Q: What is the target, and where does the binder sit?

A: The target is archease from Archaeoglobus fulgidus. A 73-residue minibinder is modelled against one of its helices and the nearby loops. Structures and outcomes alike are computed, so prediction, not experiment, decides how each variant ranks.

Q: The target sequence is: MKYRFIDHTADIAFEVYGSNLRELFENAALAFYDAFVDTSGIGIEREVGVECEGEDVEITLYRWLNELLYLFDTEFFAAKDVEVEVEEGDGVKASGKLRGGRFSAEMVKVEPKAITLHKFRVEKTDKGYVAFVVVDI

The starting binder is: QAPFENFSPEESAREIREFGNYSEDEIRLGVRVAARLLRAGVSDAEERRAALREYFDDEALVEKLAEILERLQ

Predicted starting complex, target first:
């Protein structure tokens, strides 16, 4: 299971799963786009590079999702394919290649307003990682 | 919706950066909110300012963002 949506009164919440950090970040991006856009009519028209970093996995994943929100709002971009490299050292660095295209207004399921820190967490499990994310709408 | 063909997040960010001493986080938020207003088709000047004031207390920044939006209409 890559992710599941969780009922929330005025927000979208999801849990994201990955056997490693690469998969966790890839699946977080897929969950984001599935929550907000019907990508069935979008082709692979361009590739967008996204980089972010932070002191730990939680902050880096938060920044990762904020980069996706920025592209969503400023370029109408939705990814169909996501490849992420994650490097752990003094901190965490994520480098993604997002392949997709421009969505139109009628493809938007619901408008994301902000990635929140409400209950935002990443936990290591015996099967890898799980993250909990709440997006204001 | 084709209202974004003339919109450049990079040019708008540069314009805000040159306008005042704002953090990069504030600049990116301003650009993002401006883009959302364009996408939603919000063309009324007072409606735009009201929406921007929900994000920013700084009236100079609100007016700068409203100016950017007006030029793109």
């Amino acid at each position: 299971m890559k992710y599941r949506f969780i009922d929330h009164t005025a927000d979208i919440a999801f849990e994201v799963y990955g056997s490693n950090l690469r998969e966790l970040f890839e699946n977080a991006a897929l969950a984001f786009y599935d929550a907000f856009v019907d990508t069935s009519g979008i082709g692979i028209e361009r590739e967008v590079g996204v980089e972010c970093e932070g002191e730990d996995v939680e902050i880096t994943l938060y920044r990762w999702l904020n980069e996706l929100l920025y592209l969503f709002d400023t370029e109408f971009f939705a990814a169909k394919d996501v490849e992420v490299e994650v490097e752990e050292g003094d901190g965490v660095k994520a480098s993604g290649k997002l392949r997709g295209g421009r969505f139109s207004a009628e493809m938007v399921k619901v408008e994301p307003k902000a990635i929140t820190l409400h209950k935002f967490r990443v936990e290591k499990t015996d099967k890898g990682y799980v993250a909990f994310v709440v997006v204001d709408i | 919706q084709a209202p974004f063909e003339n919109f450049s997040p990079e040019e708008s960010a540069r314009e805000i950066r040159e306008f005042g001493n704002y953090s990069e986080d504030e600049i990116r938020l301003g650009v993002r909110v401006a883009a959302r207003l364009l996408r939603a088709g919000v063309s009324d000047a007072e409606e735009r300012r009201a929406a921007l004031r929900e994000y920013f207390d700084d009236e100079a920044l609100v007016e700068k963002l409203a100016e950017i939006l007006e030029r793109l209409q």

Each variant faces the incumbent, the best design so far. What comes of the binder changes Q1R, at the N-terminus, and R36M and R39H, in helix 2?

A: The variant ranks far lower, with no reliable placement on the target. Originally, both helix arginines form salt bridges with target D73, and R39 also pairs with target E111. Losing those charges may be responsible, but no change is isolated.

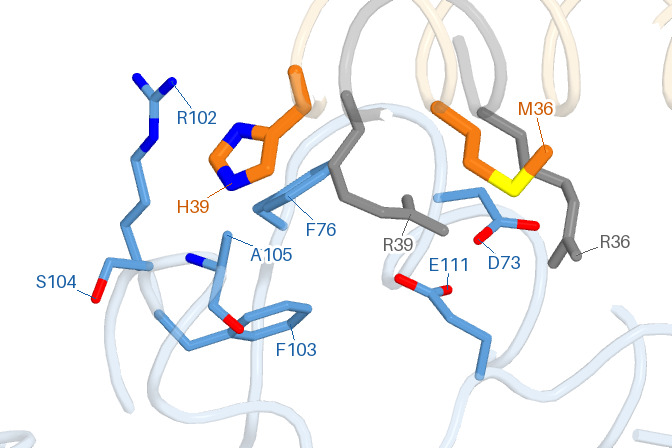
R39H and R36M near target D73, F76 and E111, with old side chains gray, new ones orange and target residues blue. The close-ups each come from a single predicted structure, whose polar contacts are dashed; a bond that most other predictions lack is treated as absent in the text.

Q: What about E5L in the opening loop, with E15Q in helix 1?

A: The pair is predicted to be tolerated, without gain, so the starting design stays. Neither glutamate has a lasting contact. L5 only grazes target R102, and Q15 finds no partner.

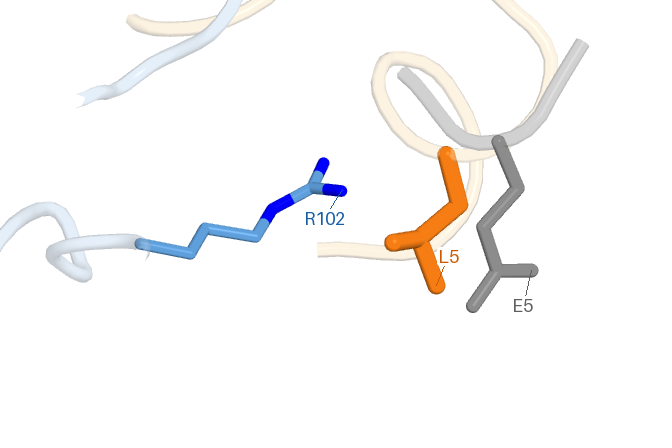
E5L beside target R102.

Q: And F4W in that loop, with E26T in helix 2?

A: This ranks higher and becomes the incumbent. Both rings at position 4 rest against target F76, while position 26 stays clear of the target either way. The broader tryptophan may cover F76 better, though the credit belongs to the pair.

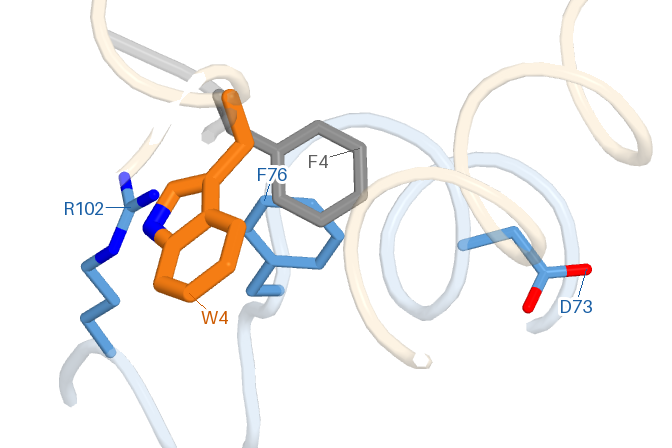
F4W with target D73, F76 and R102.

Q: How does W4Y fare alongside V31W and R32D in helix 2?

A: Together they are predicted to be severely damaging, and the binder's position becomes uncertain. The incumbent's R32 lies against target L69 and Y70 and pairs with D73. Aspartate could repel that acid, although the other changes may also matter.

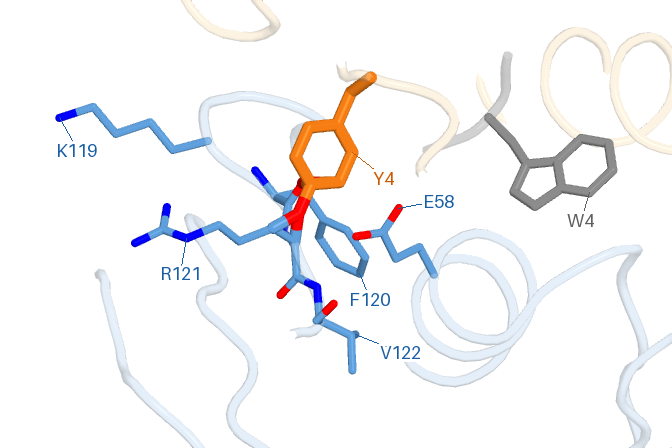
W4Y, with the old binder laid onto the new pose, near target E58, K119, F120 and R121.

Q: What happens with R32M and R39K, plus Y55W in helix 3?

A: The result is far inferior by the score, with no dependable pose. Methionine cannot keep the salt bridge to target D73, and lysine retains charge but lacks arginine's flat hydrogen-bonding group. Binder Y55 also touches target K113 in the incumbent, so the cause is unresolved.

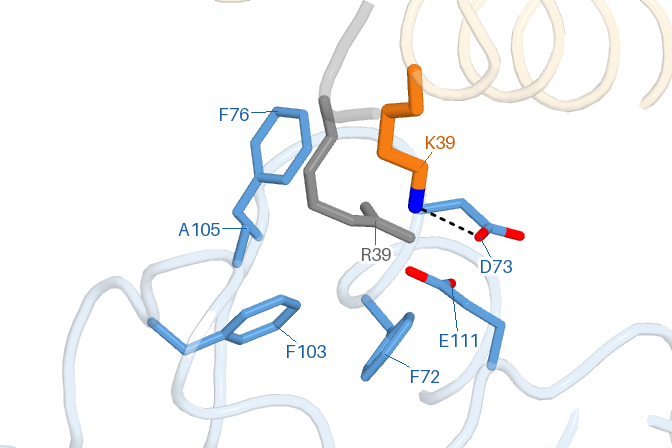
R39K among target F72, D73, F76 and E111.

Q: What about V31L and A35G in helix 2, with S43T in the following loop?

A: This variant ranks far higher, and all three changes carry forward. V31 and A35 sit against target Y70 and T74 respectively, whereas their replacements touch the target only lightly, and position 43 stays off the interface. Binder F7 now meets target T74, and R39 reaches target A105, though some hydrogen bonds to the target backbone disappear. Glycine may let the helix settle differently, but that is an inference.

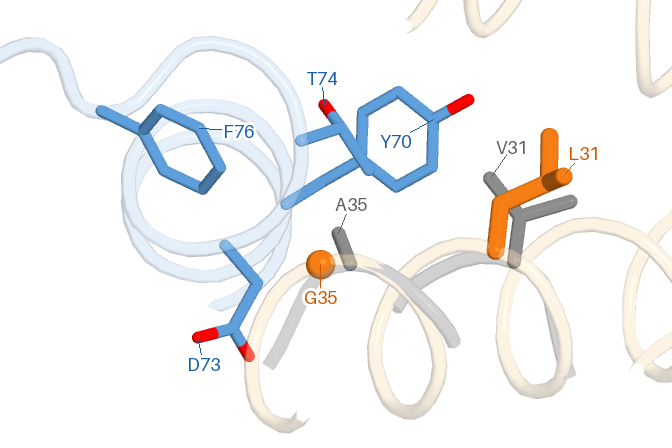
A35G and V31L facing target Y70, D73, T74 and F76.

Q: What does E5L do alone on this incumbent?

A: It ranks about level and is not kept. Leucine lies against target R102, which glutamate only brushes, but binder W4 loses its own contact with R102, perhaps cancelling any benefit.

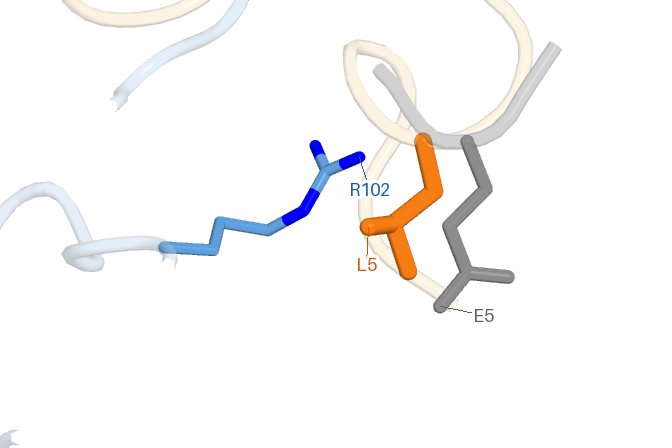
E5L next to target R102.

Q: And R36F, in helix 2?

A: It probably ranks lower, so the incumbent stands. Arginine leans on target D73, while phenylalanine meets target E111 instead. An uncharged ring seems a poorer match for these acids.

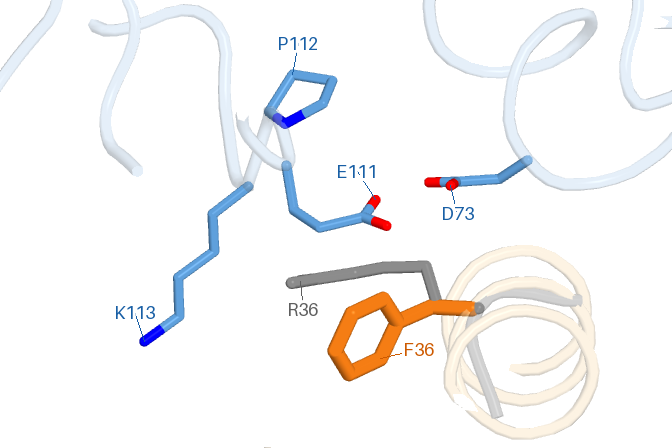
R36F with target D73, E111, P112 and K113.

Q: How does P9K, in helix 1, compare?

A: It is slightly inferior by the score and is dropped. Proline touches target T74. Lysine keeps that contact, reaches target Y70 and forms a salt bridge with E75, so its added contacts do not explain the decline.

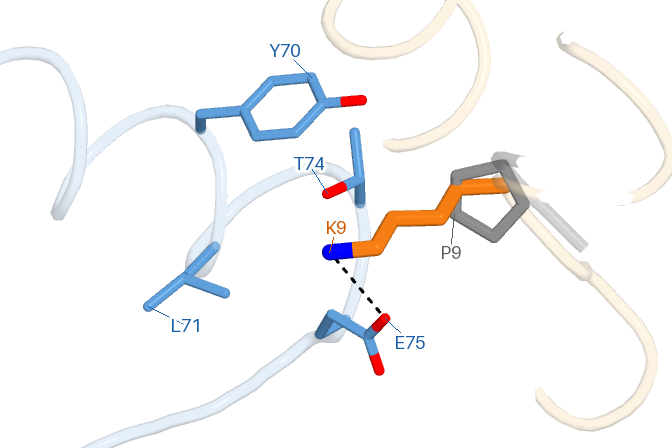
P9K near target Y70, T74 and E75.

Q: What if W4F and G35A restore two starting residues, together with P9A?

A: The combination is predicted to weaken binding greatly. Yet F4 still meets target F76 and R102, A9 still meets T74, and A35 makes only glancing contacts. Binder R39 loses target A105, a contact that appears in the variant introducing G35. The restored methyl group may alter the helix's seating, but its effect is not isolated.

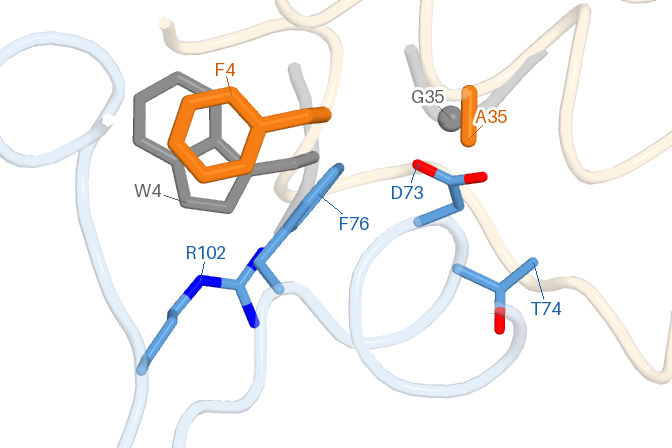
W4F and G35A with target D73, T74, F76 and R102.

Q: What about R28I and R39N, both in helix 2?

A: They rank far lower, leaving no trustworthy pose. In the incumbent, R28 pairs with target E67 and rests on Y70, while R39 bridges to target D73 and E111 and lies against aromatic rings. The shorter, neutral replacements plausibly sacrifice both reach and charge pairing.

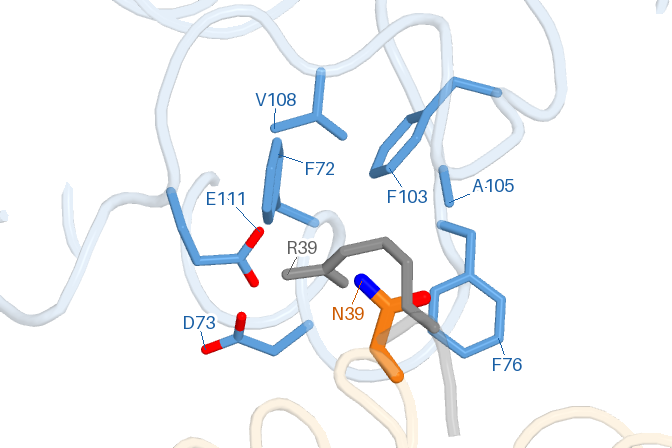
R39N amid target D73, F76, F103 and E111.

Q: How does E5D, in the opening loop, turn out?

A: It is predicted to be tolerated but ranks about the same, so the incumbent stays. Glutamate only brushes target R102, whereas aspartate forms a salt bridge with it. Since neither this charge pair nor leucine's contact shifts the ranking, position 5 seems to contribute little.

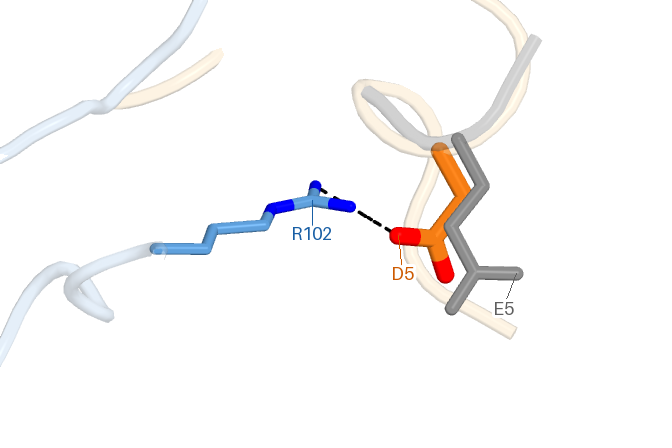
E5D beside target R102.

Q: And R32A by itself?

A: A large weakening of binding is predicted, so arginine stays. R32 lies across target L69 and Y70, forms a salt bridge with D73 and hydrogen-bonds to the K113 backbone. Alanine merely touches D73. This single change suggests that the long, charged side chain is an anchor.

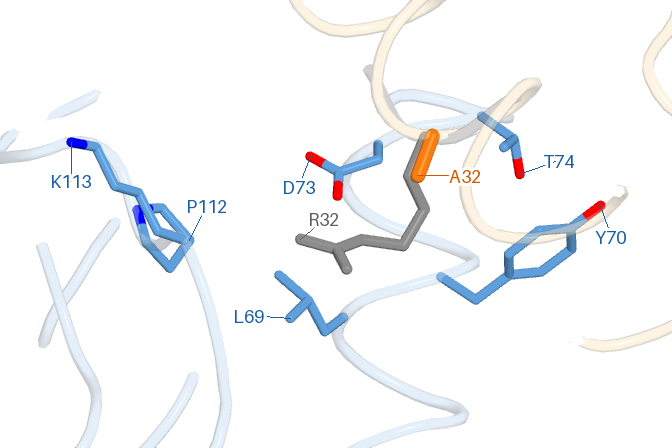
R32A with target L69, Y70, D73 and K113.

Q: What does R39F do?

A: It ranks slightly higher and becomes the incumbent. The salt bridges from position 39 to target D73 and E111 go, but the ring keeps contact with target F76, F103 and A105 and adds S104 and V108. Binder R36 gains a salt bridge to D73 and a hydrogen bond to the target P112 backbone. This largely nonpolar patch apparently suits a ring while a neighbouring arginine serves the acids.

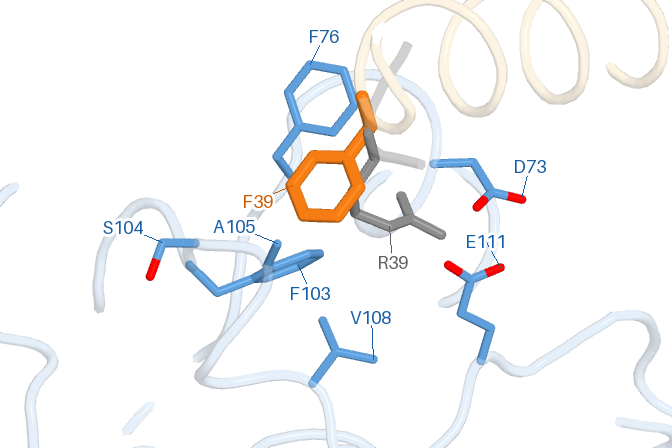
R39F with target F76, F103, S104, A105 and V108.

Q: Which design is best overall?

A: The one carrying F4W, E26T, V31L, A35G, R39F and S43T. It ranks far higher than the start, and its interface is predicted with confidence. Its sequence is: QAPWENFSPEESAREIREFGNYSEDTIRLGLRVAGRLLFAGVTDAEERRAALREYFDDEALVEKLAEILERLQ

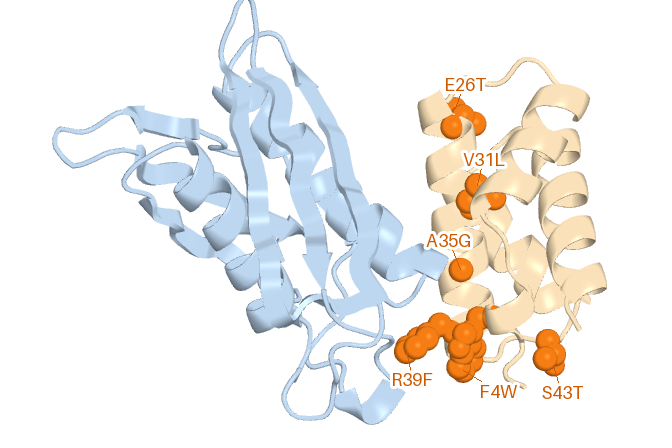
The whole final complex, with the target pale blue, the binder pale orange and the side chains that differ from the start as orange spheres.

Q: What does this target want from a binder?

A: The predictions favor a helix that presents arginines to the target's acids. The clearest case is binder R32, which spans target L69 and Y70 and pairs with D73. Arginine is probably preferred at 36 too, where it bridges target D73 and E111 in the final design. Binder R28 pairs with target E67, though its contribution is never isolated. With those arginines present, position 39 slightly favors phenylalanine for the patch around target F76, F103 and V108.

The favored design also places tryptophan at 4 against target F76 and R102, leucine at 31 against target Y70, and glycine at 35, although each arrives with other changes. At position 9, beside target T74, proline is slightly preferred to lysine, while position 5 accepts glutamate, aspartate or leucine.

The predictions argue against trimming R32 to alanine or replacing two interface arginines at once. They also caution against judging a change by its contacts alone, since a new salt bridge need not raise a design's rank.